# Swapping side chains on a nanobody against an SCP2 domain

The starting design is a 117-residue nanobody (VHH) set against an SCP2 domain-containing protein from a Gammaproteobacteria bacterium. All structures and binding outcomes here are computed, not measured.

Target: MDGKQVNKMADQRQAGTSYQLAQEIFVQGLAGDPANREFMGRHNRTIQFEIEGEPPFIVEVRDGRVAMREGVLADPDLGVKANPDVFRQVFRGLMSPGEAWMDDKWWVGGAFSDYVGTSWMMRLIKAGIRSRMQQIW

Starting nanobody: QVQLQESGGGLVEAGGSLRLSCLGSGLVSRLLMMGWFRQAPGKEREFVASILRVVDITNYADSVKGRFTISRDNAKNTVYLQMSSLKPEDTAVYYCAGRKFNQERVWGQGTQVTVSS

Folding the sequences together gives this model.
């Protein structure tokens, strides 16, 4: 690895590439489309994202709104662990969240990760992708 | 590159049904999504429906929700628009469109749908 590639890798780690994609999907897509508000409001949940080699971040869905920040919660309601490539494939609509879970390509867990909670989270992701893809036509 | 060809248009009475097909040829694997737009005389081209190529995520214009269904068959490189409960205001040239991830849209030549009342 030459010096240029090493510098690129260090710069990319600091930028938090998966965080930016999550902002695009959850904030611009999901929360930016009023059609999603009722469904978002069915639960108030925190989701901890841990993406390999990147700063961890939190997505909070509360009262039909989304907030995001970097960091780690002690007791998140839901958790997702993935490598950056799997995360990108899911959040770009190149792999379904359910397929990633069934094939053990990413981990989904937490106190509320029963069928209802996991299904709700995966529908939020898909809704965000749907709204964002419509916005970029 | 990518070419899109529509078929299935025609004349139908109000309340009737039609199924449009859009056959893709060339590098269709580079499309993120495919969809349908329509243009009535004297009006701007408007969105009708779309579907992602890999994941089954769809969008519909409010004016067609519940009446139109978009679907795809990736083995045949074909996208379908099943139109039901057709109204005279659905009369338009229907265009198949494709969207590459960060690039321009690709358009078919269009197929006329005329709904008489």
């Amino acid at each position: 690895m030459d010096g240029k590639q090493v510098n690129k890798m260090a710069d990319q780690r600091q930028a938090g590439t998966s965080y930016q994609l999550a902002q695009e999907i959850f904030v611009q897509g999901l929360a930016g489309d009023p059609a999603n508000r009722e469904f978002m409001g069915r639960h108030n949940r925190t989701i901890q994202f841990e993406i390999e080699g990147e700063p961890p971040f939190i997505v909070e869905v509360r009262d039909g709104r989304v907030a995001m920040r970097e960091g780690v919660l002690a007791d998140p309601d839901l958790g997702v662990k993935a490598n950056p490539d799997v995360f990108r494939q899911v959040f770009r609509g190149l792999m379904s969240p359910g397929e990633a879970w069934m094939d053990d390509k990413w981990w989904v867990g937490g106190a509320f990760s029963d069928y209802v909670g996991t299904s709700w989270m995966m529908r939020l992701i898909k809704a965000g992708i749907r709204s964002r893809m419509q916005q970029i036509w | 590159q990518v070419q899109l060809q529509e078929s299935g248009g025609g004349l139908v009475e109000a309340g009737g049904s039609l199924r449009l097909s859009c056959l893709g040829s060339g590098l269709v694997s580079r499309l993120l999504m495919m969809g349908w737009f329509r243009q009535a005389p004297g009006k701007e081209r408007e969105f009708v429906a779309s579907i992602l190529r890999v994941v089954d995520i769809t969008n519909y214009a409010d004016s067609v929700k519940g009446r139109f269904t978009i679907s795809r068959d990736n083995a045949k490189n074909t996208v379908y628009l099943q139109m039901s409960s057709l109204k005279p205001e659905d009369t338009a040239v229907y265009y198949c469109a494709g969207r590459k991830f960060n690039q321009e849209r690709v358009w078919g030549q269009g197929t006329q749908v005329t709904v008489s009342s």

Numbering is sequential along each chain. The binder's M33, F37, F47, S50, A97, R99 and R105 surround the target's terminal W137. Its CDR2 spans the target's G93–S96 loop and the helix bearing K126, R130 and M133. Each candidate alters the current lead, initially this design.

## 1. V54→A, I57→V, N59→Q

Problem: Which is predicted to bind more tightly, this candidate or the current lead?

Solution: The lead, by far; the candidate finds no reliable pose. In the lead, V54 touches target L94, I57 lies against target K126, I129 and R130, and N59 hydrogen-bonds to R130. Shortening the hydrophobic residues while lengthening the amide may spoil this fit, but no single swap can be blamed.

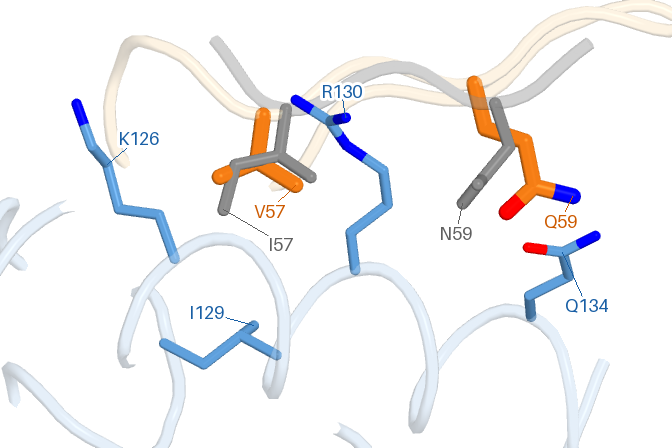
N59→Q and I57→V near target K126, I129, R130 and Q134, with old side chains gray, new ones orange and target residues blue. In every panel, a dashed line is a polar contact in that particular model; the description keeps to bonds found in a majority of the models.

## 2. G35→R, L52→G, V55→I

Problem: Would this candidate be expected to lose grip?

Solution: Yes, badly, and no dependable pose emerges. CDR1's G35 only grazes target W137, so arginine may crowd that spot. Glycine removes the L52 side chain that covers target G93 and M133, while isoleucine enlarges V55 beside the target's loop. Any of these could contribute.

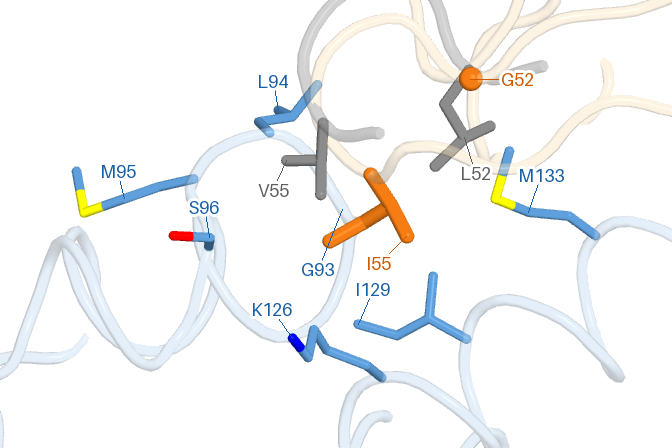
V55→I and L52→G beside the target's G93–S96 loop and M133.

## 3. F101→Y

Problem: Which way does the predicted affinity shift?

Solution: Upward, making this the current lead. In CDR3, F101 rests on target R92. Tyrosine keeps that contact, touches target I136 and hydrogen-bonds to target E24. Its hydroxyl plausibly helps by giving the ring a polar partner.

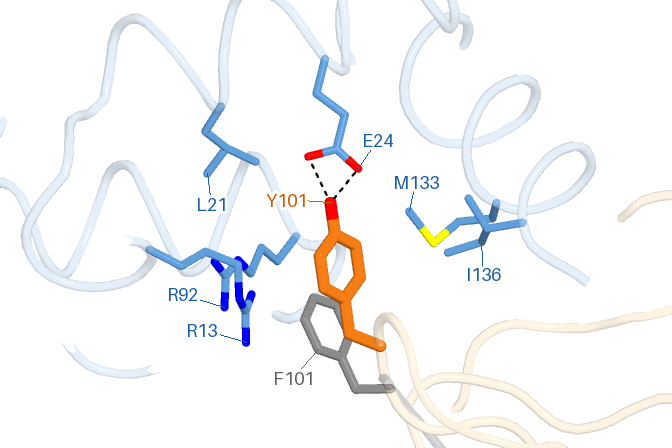
F101→Y with target E24, R92, M133 and I136.

## 4. V54→L, R99→K, R105→K

Problem: Keep or toss, on predicted binding?

Solution: Toss; modelled binding worsens, and the pose shifts. Binder residue 54 moves from target L94 to Y115. Both lysines abandon target W137 for salt bridges with target D104, and contacts with target R92, R130 and M133 are lost. The new charge pairs apparently cannot make up for the original fit.

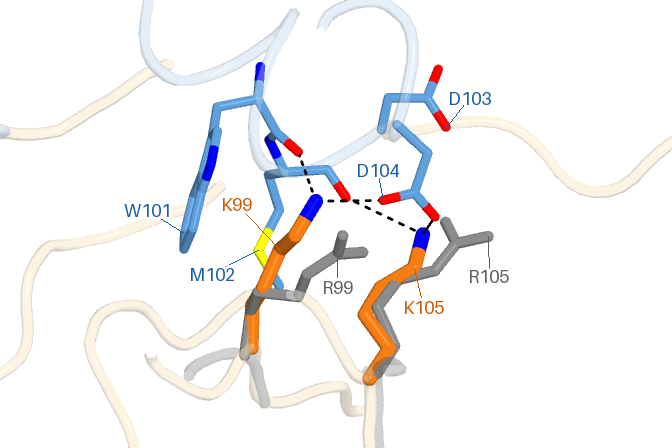
R99→K and R105→K near target W101–D104, with the lead overlaid on the candidate's pose.

## 5. S50→T

Problem: Does this candidate gain or lose predicted affinity?

Solution: It loses a great deal. Both serine and threonine sit against target W137, so the contacts do not explain the drop. Perhaps this CDR2 position has no room for an extra methyl group.

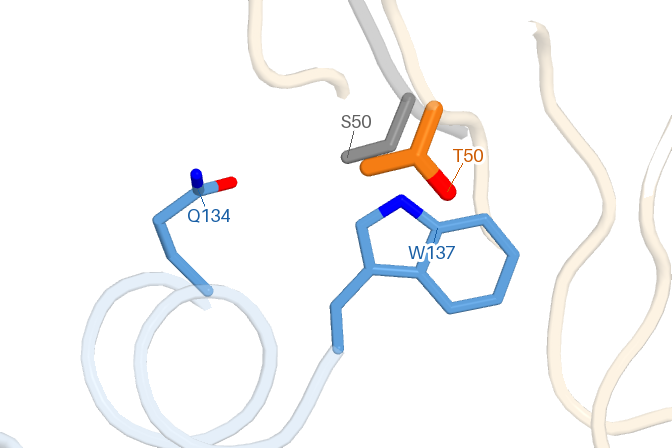
S50→T beside target Q134 and W137.

## 6. V55→N

Problem: Which should bind more tightly in the model, candidate or lead?

Solution: The lead, by a wide margin. Valine touches target G93, M95 and S96. Asparagine hydrogen-bonds to the G93 backbone but leaves M95. Binder L32 gains loop contacts, while L52 loses target M133 and Y101 loses target I136. Nonpolar packing seems worth more here than the new bond.

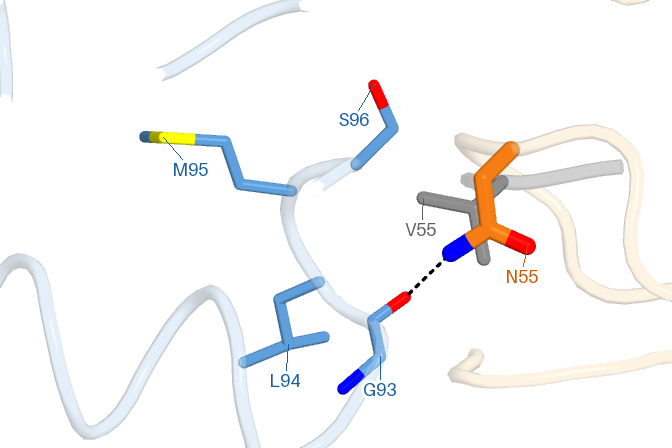
V55→N against target G93, L94, M95 and S96.

## 7. R30→S, V54→K, Q103→D

Problem: Would this candidate's predicted grip loosen?

Solution: No, it tightens, and these swaps join the current lead. Lysine touches target L94 as valine did, presumably through its hydrocarbon stem. Binder positions 30 and 103 make no lasting contact before or after, and Y101 loses target E24 and I136. The contacts neither explain the gain nor single out a swap.

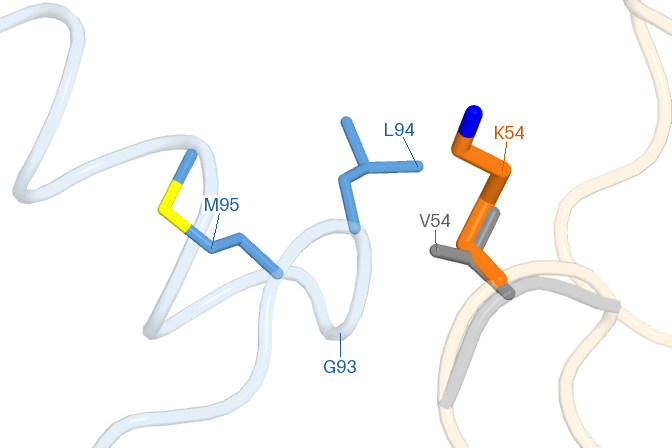
V54→K near target G93, L94 and M95.

## 8. R99→K

Problem: In which direction is affinity expected to move?

Solution: Neither; it looks about the same, so the lead stands. Lysine preserves arginine's hydrogen bond to the target's I136 backbone and its packing on W137, though a few contacts lapse. Either long, basic side chain appears to serve.

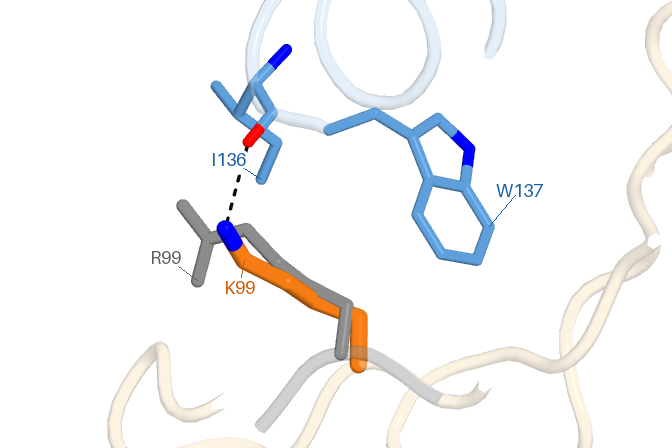
R99→K beside target I136 and W137.

## 9. R99→G

Problem: Is this a keep or a toss for modelled binding?

Solution: A toss; predicted binding weakens. Glycine gives up the bond to target I136 and scarcely reaches W137. Binder L32 and L52 also lose target M133, and M33 loses I136. A long side chain here probably steadies the surrounding interface.

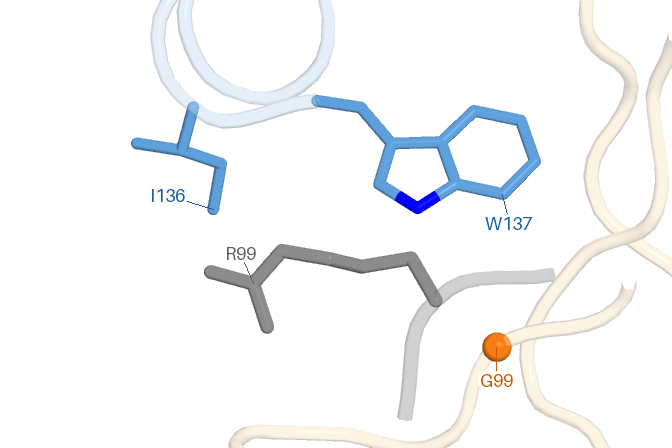
R99→G beside target I136 and W137.

## 10. L32→I

Problem: Is predicted affinity gained or lost?

Solution: Neither, and the lead is unchanged. Both residues lie against target M133 from CDR1. Their shared size and hydrophobic character seem to matter more than where they branch.

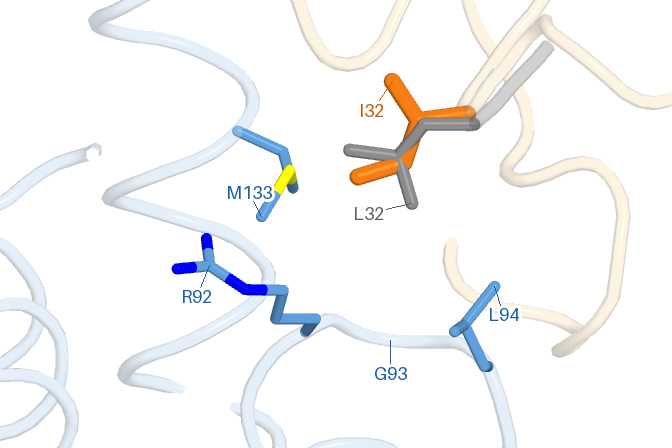
L32→I near target R92, G93, L94 and M133.

## 11. S50→D, I57→L, N59→I

Problem: Does the candidate or the lead bind more tightly, as computed?

Solution: The lead, by far; the candidate's placement is uncertain. Aspartate brings charge to a position against target W137, leucine reshapes the contact with target I129 and R130, and isoleucine cannot form N59's side-chain hydrogen bonds. Each is a plausible liability, but their effects cannot be separated.

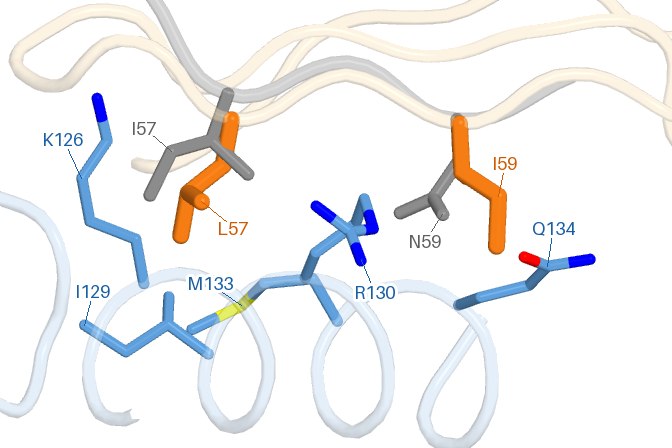
N59→I and I57→L near target I129, R130 and Q134, with the candidate overlaid on the lead's pose.

## 12. L52→S, I57→L, Y101→F

Problem: Is this candidate predicted to lose its hold?

Solution: Yes, severely, with no trustworthy pose. Serine replaces the hydrophobic cover over target G93 and M133, and leucine alters the branching against target I129 and R130. Phenylalanine lacks the hydroxyl of Y101, which now hydrogen-bonds to target R92. The blame may be shared.

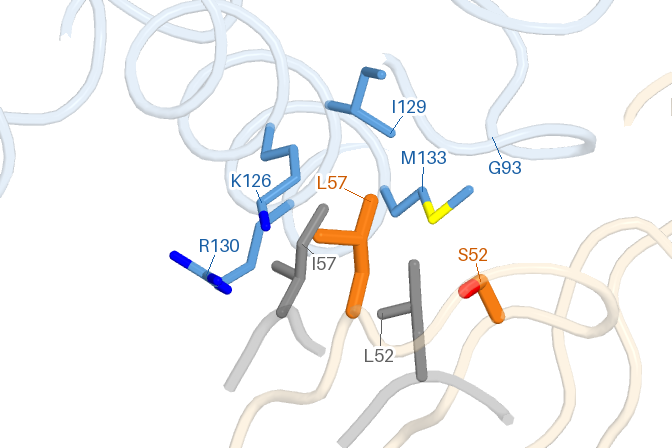
I57→L and L52→S near target G93, I129, R130 and M133.

## 13. G35→V

Problem: Where does the computed affinity go?

Solution: Sharply downward. Valine presses on target W137, which glycine merely brushes, but binder S50 loses W137 and M33 loses target I136. Filling this space probably nudges the tryptophan out of its seat.

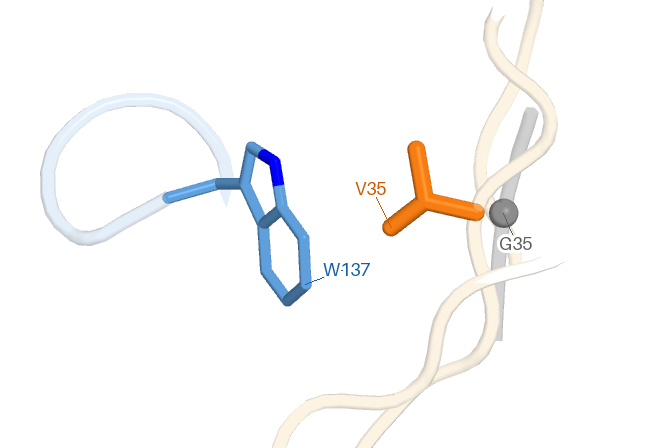
G35→V next to target W137.

## 14. L32→W

Problem: Going by predicted binding, keep or toss?

Solution: Toss; modelled binding declines. Tryptophan retains target M133, reaches I136 and hydrogen-bonds to the R92 backbone. Binder Y101 regains its bond to target E24, although M33 loses I136. The added contacts do not account for a decline; the large ring may strain a spot suited to leucine or isoleucine.

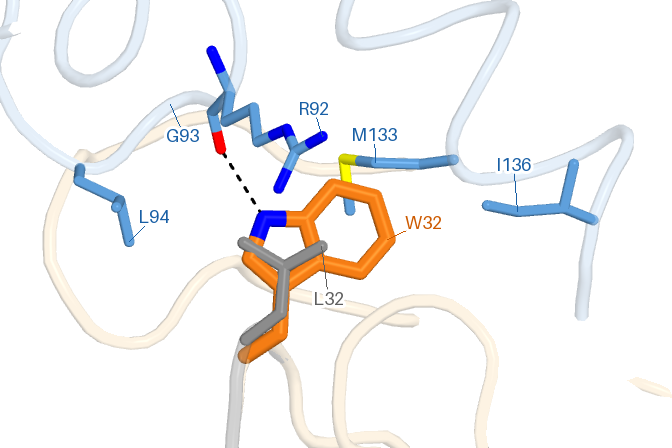
L32→W among target R92, G93, L94, M133 and I136.

## 15. R99→K, K100→E, R105→A

Problem: Does the prediction show affinity gained or lost?

Solution: Gained, and this becomes the current lead. K99 keeps the bond to the target's I136 backbone. A105 still touches target W137 but forfeits arginine's backbone hydrogen bonds, and binder position 100 has no stable contact either way. Binder Y101 gains packing on target M133 and I136 and a bond to E24.

Since R99→K alone is neutral, the other swaps or the combination probably matter. Shedding positive charge might suit a site lined by target R92, K126 and R130.

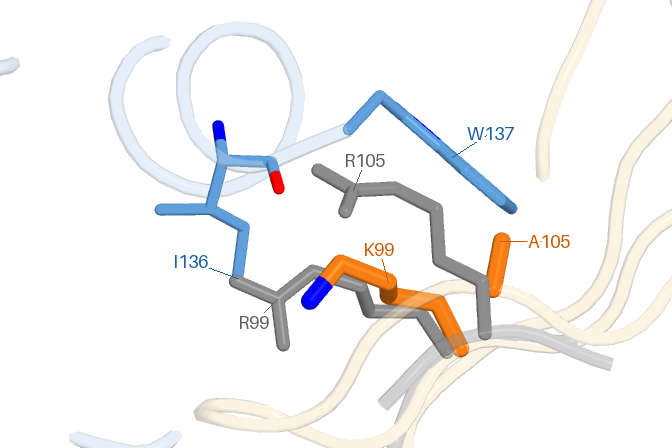
R99→K and R105→A beside target I136 and W137.

## What this target wants

The best design carries R30→S, V54→K, R99→K, K100→E, F101→Y, Q103→D and R105→A. It has a confidently modelled interface and is predicted to bind far better than the start.

Final nanobody: QVQLQESGGGLVEAGGSLRLSCLGSGLVSSLLMMGWFRQAPGKEREFVASILRKVDITNYADSVKGRFTISRDNAKNTVYLQMSSLKPEDTAVYYCAGKEYNDEAVWGQGTQVTVSS

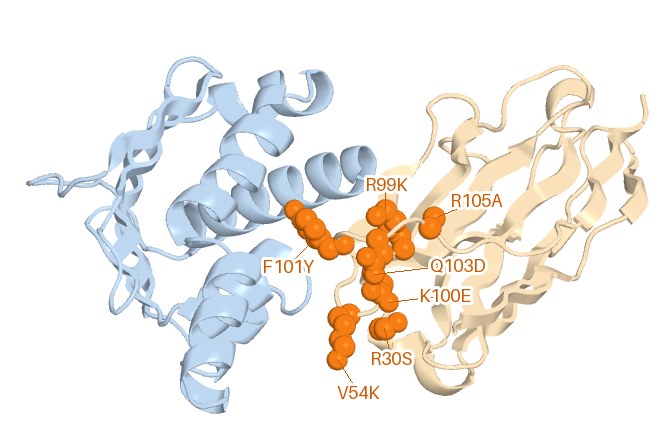
The final complex, with the target pale blue, the binder pale orange and side chains differing from the start as orange spheres.

The predictions favor a snug seat for target W137, lined by binder M33, F37, A97 and A105, with G35 and S50 left small. They favor lysine or arginine at binder position 99 to reach the target's I136 backbone, and tyrosine at 101 beside target E24 and R92.

Over target M133 and the nearby loop, they favor medium hydrophobic residues: leucine or isoleucine at binder position 32, leucine at 52 and valine at 55. Binder I57 and N59 look worth retaining against target R130, though they and L52 are only ever changed alongside other swaps.

The predictions discourage crowding the tryptophan's seat, putting a bulky ring at binder position 32, removing the side chain at 99, or trading packing at 55 for a hydrogen bond.